# Side-chain swaps in a nanobody against a PH domain-containing protein

The target is a PH domain-containing protein from Gnathostomata.

Target sequence: MALVKSGSLWRQSSILRRWKKNWFDLWLDGTLVYYEDENRRQLEDCIHVKVNCINIKTGYECIEGLPPEQSSRECMLMIYLRDGSKLALSADSADDALAWKLAFLETKRNLIALKVMSFISQTEVNEHVSGE

Starting nanobody, numbered sequentially along the chain: QVQLQESGGGLVQAGGSLRLSCAASGTLSRFYSMGWYRQAPGKEREFVATILYNGLLVYADSVKGRFTISRDNAKNTVYLQMNSLKPEDTAVYYCAVKRRSNRDKRYWGQGTQVTVSS

Predicted complex (target, then binder):
């Protein structure tokens, strides 16, 4: 199993709505695992985003809530899940927020590639990655 | 409010196997995740394995390939099958769960001792 992206993100807790920095691993099978820090000894949670993520908003699309004090709205990500919950995150830069979004979309690439191959693609179809 | 009872710990020689059980109060469908942590003397408690409500599995690198987490919904029980045990696996093993209603709070069992002699 391959890591698509790893790194720190701010995460907002669901009850107290406090921002806490966590270490995130995104695996190619769409498993998102996050820990208290990079030593990975304290699992915080894990989510199968490939199946459960229904939408991803970044930057100024994130009109709900406020970023952490040392960050800006450009750095925000909001992952919406099928069960109605959401994962509010903030990267260290707008570029990193975009890189995370592209990494999440890559975990869906196998499904998109399968659809393209079943249609016997006549043109390049990479709209899953670029159509955000 | 959640009660967890671990069992199955004990003394075993290196290379041996043990199976831990964690019986939970209430139905497993109310839990978001159920898993195992361990704490060796003088060390911080560390993650071992977890199973999510939808069957997704996550393992710590140090146990991957040797340990298997599973559940039995009829018995409201989560298991940790530990094979190829090593002396560094010696620890108190804790069952831990998160409820689906509050994923920010983890509930812990009292722990069961696993000792692996060389």

All structures here are computed, so read every effect on binding as a prediction rather than a measurement.

## The CDRs and the target strand from E44 to H48

The first variant combines Y32G in CDR1 with N102S in CDR3. In the starting design, our initial reference, Y32 rests against target D45 and hydrogen-bonds to the backbone of target C46, while N102 only grazes target I15. The predicted effect of the pair is that binding gets much weaker. The variant has no reliable pose. Losing the tyrosine's contacts is the more plausible cause, but the swaps are not tested separately.

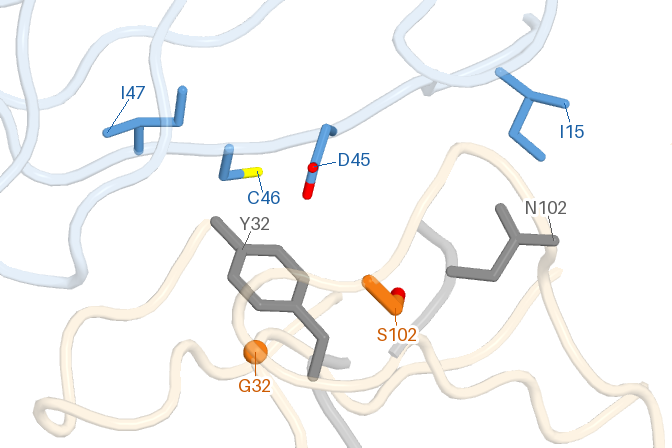
Y32G and N102S near target I15, D45, C46 and I47, with old side chains in gray, new ones in orange and target residues in blue. These views use one predicted model apiece and draw its polar contacts as dashes; the text follows the consensus of the predictions, so the two can differ.

Next come T50A and L56Y, both in CDR2, where T50 sits against target L43 and L56 against target H48. With these swaps, predicted binding comes out much weaker than for the reference. Again there is no trustworthy pose to inspect. Alanine may leave a gap beside target L43, or tyrosine may be too bulky for its site.

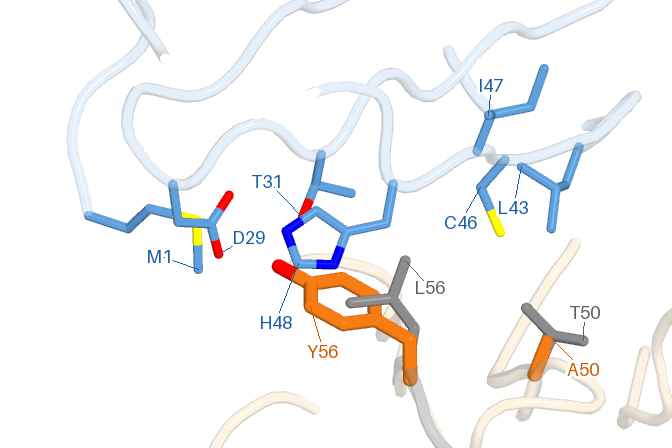
T50A and L56Y laid onto the earlier design's pose, with target T31, L43, C46 and H48 among the residues drawn.

N54S shortens a CDR2 residue that just brushes target H48. Applied to this binder, it yields a predicted tighter binder and becomes the reference. The serine has no steady contact with the target. Elsewhere, binder K98 gains a salt bridge to target D45, while binder Y32 and Y37 stop packing against target D45 and Q42, respectively. The benefit therefore looks indirect, perhaps arising from how the loop settles.

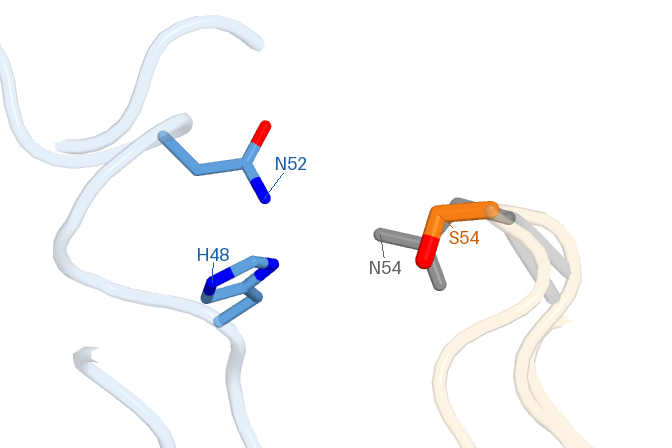
Binder N54S beside target H48 and N52.

L52N and L56I change two CDR2 leucines: L52 lies against target C46, and L56 now touches target T31 and H48. No effect on affinity is expected, and the reference stays. Binder N52 keeps the packing against target C46 and adds a hydrogen bond to its backbone, while I56 lies along target C46, I47 and H48. Binder Y32 and R103 gain hydrogen bonds too, but the K98 salt bridge goes, so gains and losses may cancel.

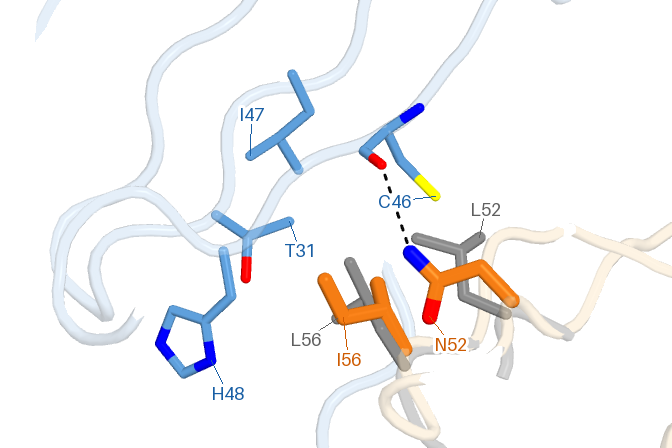
L52N and L56I with target T31, C46, I47 and H48, the old binder laid onto the new pose.

## CDR3 and the target around S14 and E44

The next variant pairs R30S in CDR1 with D104E in CDR3. R30 has no regular partner on the target, whereas D104 hydrogen-bonds to target S14 and the backbone of I15. The predicted effect is that binding gets stronger, and both swaps join N54S in the reference. Binder S30 also makes no steady contact. E104 fits against target S13 and S14 and hydrogen-bonds to both the side chain and backbone of S14. Glutamate's extra reach may suit this loop, though the credit cannot be divided between the swaps.

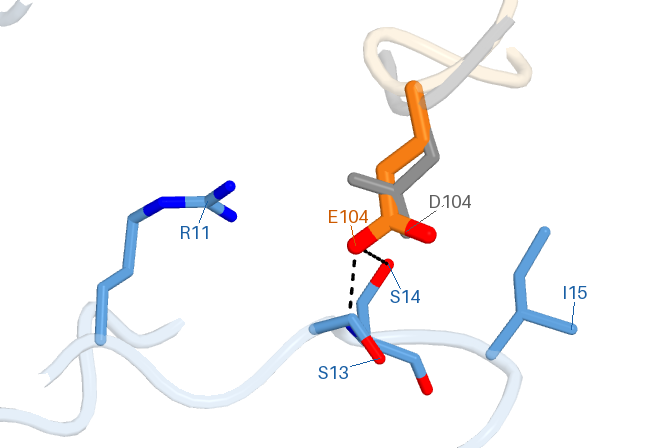
D104E with target R11, S13, S14 and I15.

R106V replaces a CDR3 arginine that hydrogen-bonds to the backbone of target L43 and E44. With this swap, modelled binding comes out weaker than for the reference. Valine makes no lasting contact. Backbone carbonyls are good partners for a long hydrogen-bond donor such as arginine, and a short hydrocarbon side chain presumably has nothing to offer them.

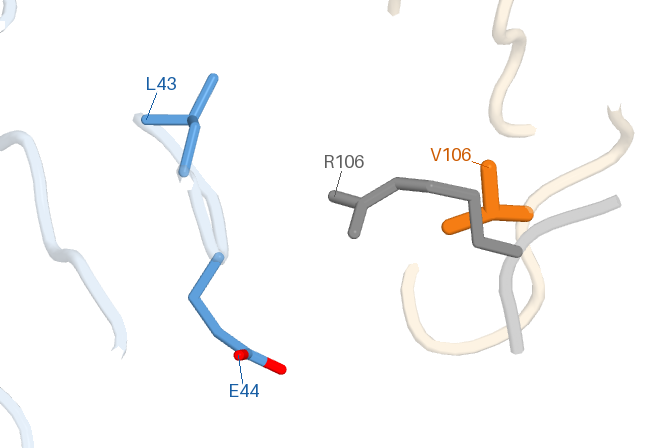
R106V beside target L43 and E44.

K98R and R106Y are tried together in CDR3. K98 hydrogen-bonds to the backbone of target E44 and pairs with D45, while R106 holds the backbone of target L43 and E44. The two swaps are predicted to yield a much looser binder. R98 keeps both of lysine's interactions, but Y106 bonds only to target L43. The pose shifts, and although binder Y32 and Y37 find new hydrogen bonds, those from binder Y32 to target C46 and binder R45 to target Q42 disappear. The new side chains may fit only at their neighbors' expense.

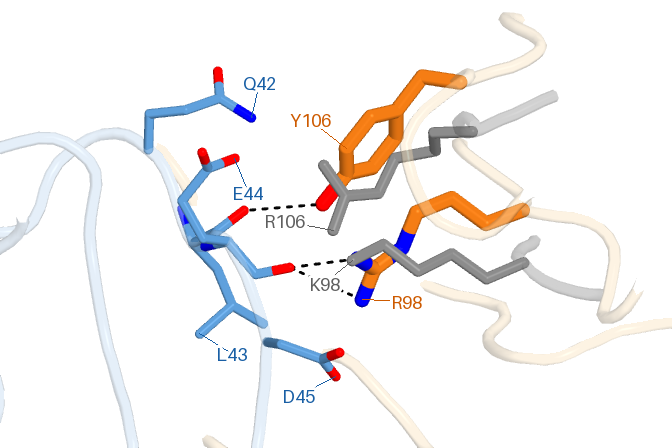
K98R and R106Y with target Q42, L43, E44 and D45.

## CDR2 and the target around V33 and C46

L52F and V58E alter two CDR2 residues that both touch target C46, with V58 also reaching target V33. The expected effect on affinity is detrimental. In a shifted pose, F52 lies against target D45 and C46, and E58 against target V33 and L43. Binder K98 and R103 both lose their salt bridges to target D45, and Y32 loses its bond to the target backbone. Either a charge on a hydrophobic patch or a ring too large for its space could be responsible.

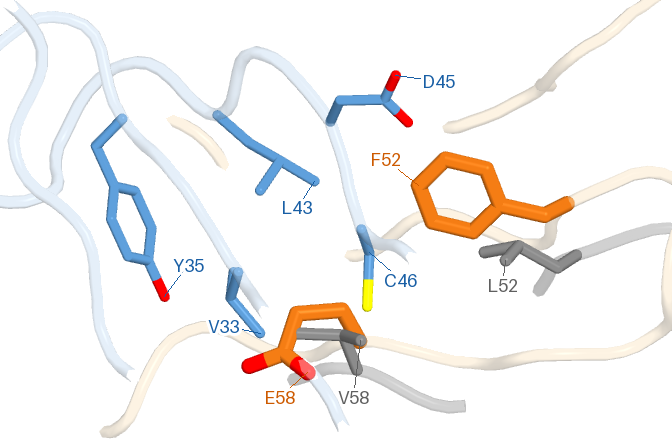
L52F and V58E among target V33, Y35, L43, D45 and C46.

G55S adds a small side chain at a CDR2 position with no steady target contact. Binding is predicted to get neither stronger nor weaker, so the glycine stays. Serine finds no partner either, although binder E46 picks up packing against target R41. There seems to be room for a small residue here, with little to gain from it.

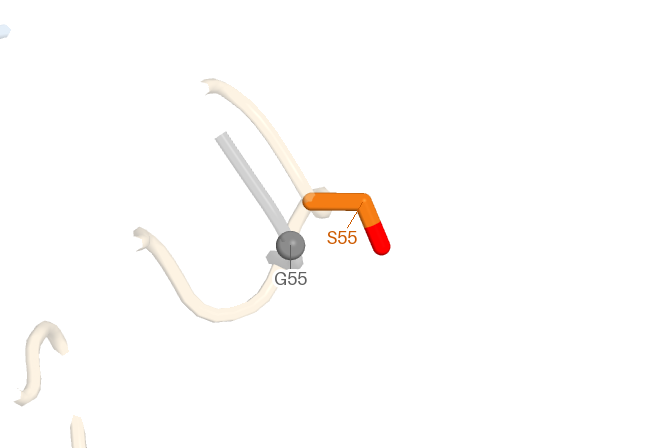
G55S, with no target residue close enough to be drawn.

Y59V removes a CDR2 ring that only skims target S130. With valine, computed binding comes out about equal to the reference, and the swap is not carried forward. V59 makes no consistent contact, which suggests that the tyrosine's glancing touch contributes little.

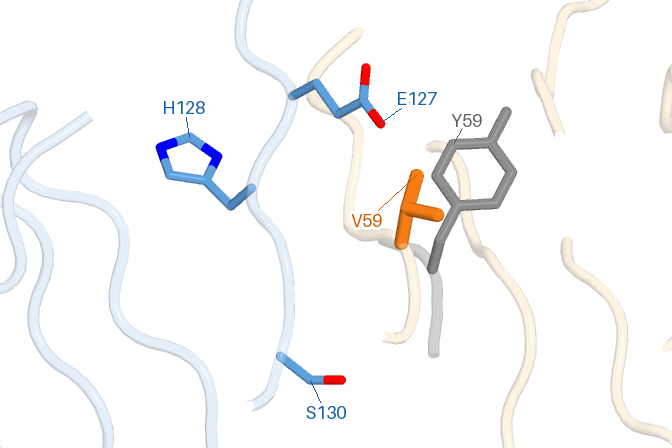
Y59V near target E127, H128 and S130.

L52P and L57I come as a pair. Binder L52 leans on target C46, while L57 has no stable contact. Together they yield what is predicted to be a looser binder. Neither new residue engages the target steadily, and the pose moves. Proline restricts the backbone and lacks an amide hydrogen, so it may distort CDR2, though a contribution from L57I cannot be excluded.

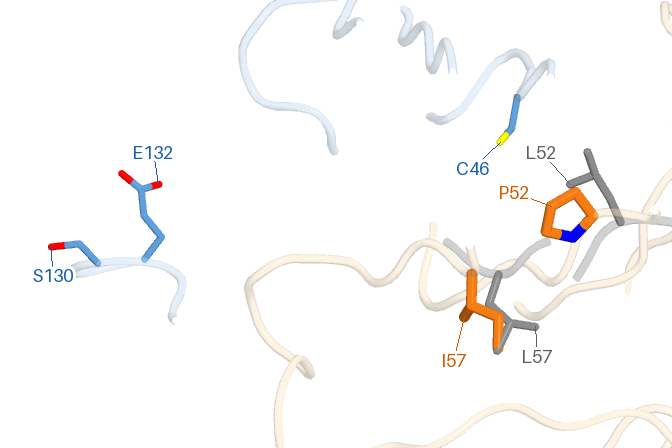
L52P and L57I with target C46, S130 and E132.

## Polar and hydrophobic contacts along target L43 to H48

K98N swaps out the CDR3 lysine that bonds to the backbone of target E44 and forms a salt bridge with D45. Its expected effect on affinity is strongly detrimental. Asparagine holds no steady contact, and the pose shifts. Being shorter and uncharged, it probably can neither reach the target backbone nor complement the aspartate. As a single swap, this points directly to the importance of position 98.

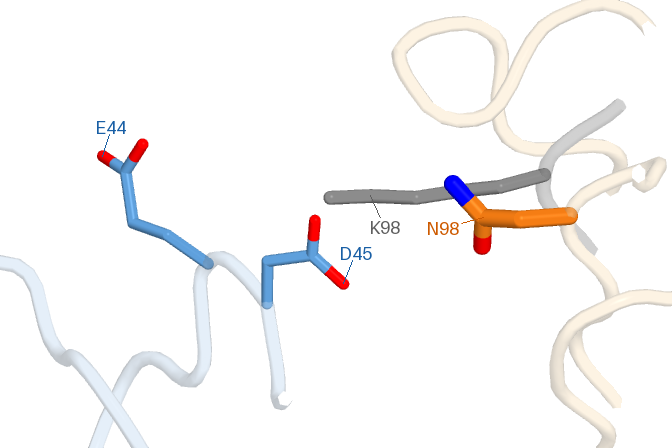
K98N beside target E44 and D45.

L52V trims the binder leucine that rests on target C46. The expected result is no real change in binding, and the reference keeps its leucine. V52 hardly reaches target C46, but binder L56 now packs there and may compensate. Close packing from position 52 thus seems dispensable, which hints that the proline variant suffers from more than a missing contact.

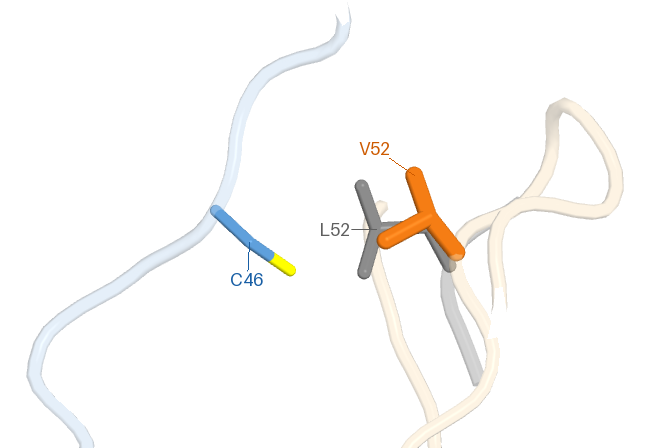
L52V beside target C46.

Another variant combines L56I with R106S. In the reference, L56 touches target T31, and R106 bonds to the backbone of target L43 and E44. Predicted binding comes out much weaker than for the reference. I56 meets target H48, S106 has no steady partner, and the salt bridge from binder K98 to target D45 is lost. Given the R106V result, the missing arginine is the main suspect.

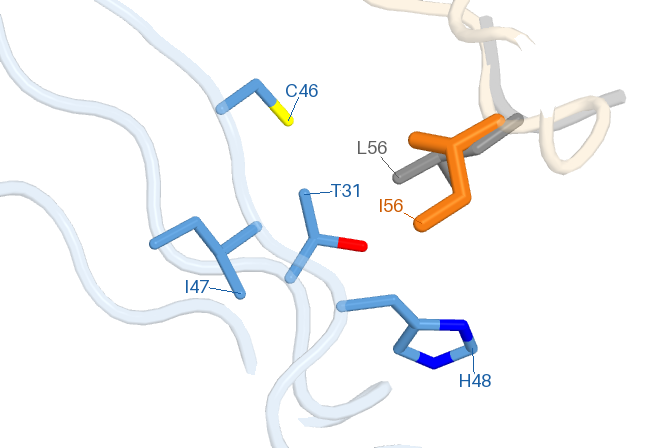
The L56I swap of this pair, with target T31, C46, I47 and H48.

V58R puts a long, charged side chain where binder V58 nestles against target V33 and C46. It is predicted to yield a looser binder. Arginine finds plenty to do, packing against target M1, W27, T31 and V33, pairing with D29 and hydrogen-bonding to T31. However, it gives up target C46, the pose shifts, and binder K98 loses its salt bridge. The new contacts may draw the nanobody away from a better fit.

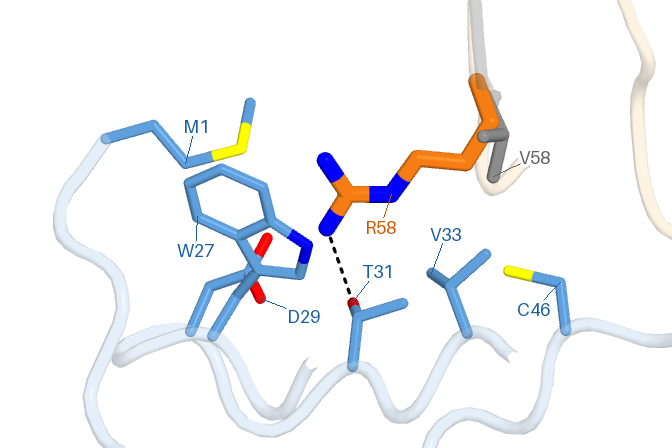
V58R among target M1, W27, D29, T31, V33 and C46.

## CDR2 positions 55 to 57

L56I is now tried alone, replacing the leucine that touches target T31. No effect on affinity is expected, and the reference is unchanged. Isoleucine packs against target H48 instead, apparently an even trade. This strengthens the case that R106S drives the loss when the two swaps are combined.

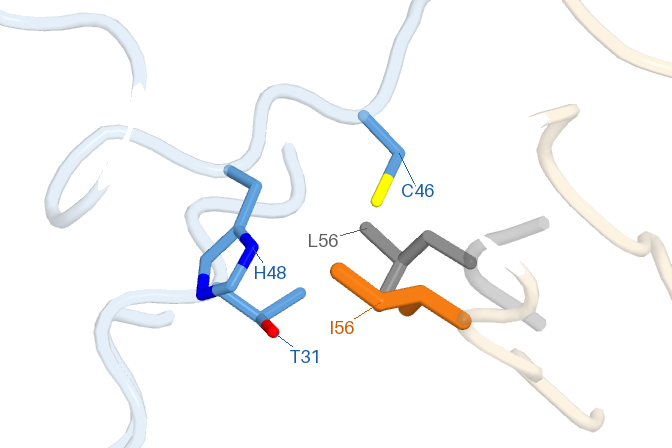
L56I alone, with target T31, C46 and H48.

G55F places an aromatic ring at the binder glycine, which has no regular target partner. The predicted effect is that binding gets much weaker. F55 presses against target H48, the pose changes, and binder R103 gains a salt bridge to target D83. Since serine is tolerated here, bulk is a better explanation than the loss of glycine's flexibility.

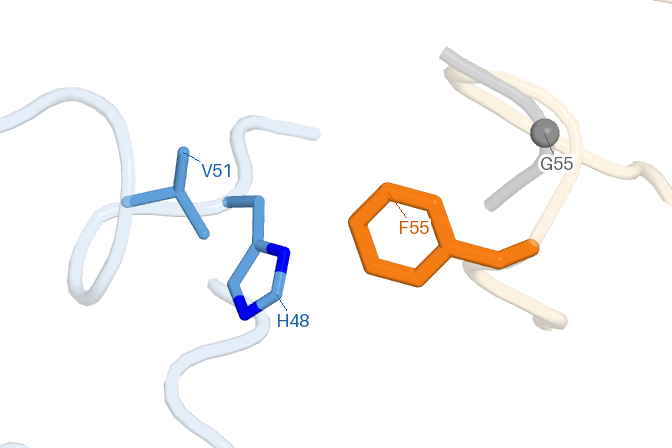
G55F near target H48 and V51.

L57T puts a smaller, polar residue in place of a binder leucine with no steady target contact. With threonine, predicted binding comes out stronger than for the reference, and the swap is kept. T57 has no steady contact either, so the contacts do not explain the gain.

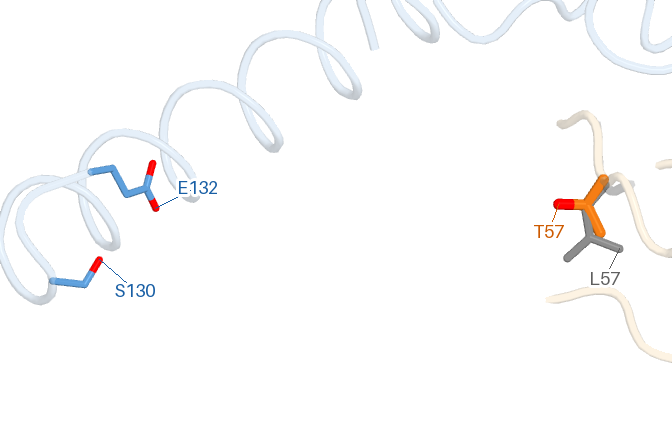
L57T with target S130 and E132.

## The whole interface

The best design carries R30S, N54S, L57T and D104E: QVQLQESGGGLVQAGGSLRLSCAASGTLSSFYSMGWYRQAPGKEREFVATILYSGLTVYADSVKGRFTISRDNAKNTVYLQMNSLKPEDTAVYYCAVKRRSNREKRYWGQGTQVTVSS

It is predicted to bind much more strongly than the starting nanobody, and its interface is modelled with confidence. Of the changed residues, only E104 steadily touches the target, in this model by packing against I15.

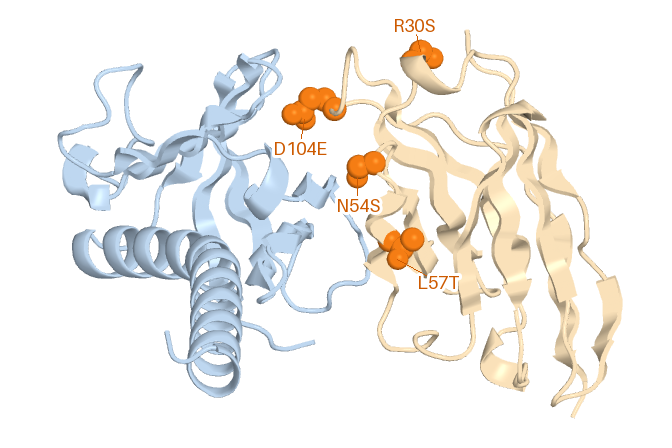
The final complex, with the target in pale blue, the binder in pale orange and the side chains changed by R30S, N54S, L57T and D104E as orange spheres.

The predictions favor a binder that hydrogen-bonds along the target's stretch from R41 to C46, largely to its backbone. Binder Y32, K98 and R106 do this from the CDRs, helped by framework Y37 and the backbones of R45 and F47. Long, positively charged side chains suit CDR3: lysine at 98 and arginine at 103 pair with target D45, and arginine at 106 reaches the backbone. Glutamate at 104, introduced together with serine at 30, sits well by the target's S14 loop.

Beside this polar network, the models favor modestly sized, uncharged residues in CDR2. Binder T50 joins framework F47 against target L43, while L52, L56 and V58 cover target T31, V33, C46 and H48. Position 52 also accepts valine and position 56 isoleucine, and small polar residues are favored at 54 and 57.

The predictions argue against shortening binder K98 or R106, adding a large ring at 55, or putting a charge at 58. Glycine at 32, alanine at 50, proline or phenylalanine at 52, tyrosine at 56 and K98R with R106Y also look risky, though that evidence comes only from paired swaps. Every variant reported here to shift the pose is predicted to bind less well, even when it gains contacts, so the favored side chains are those that fit the existing arrangement.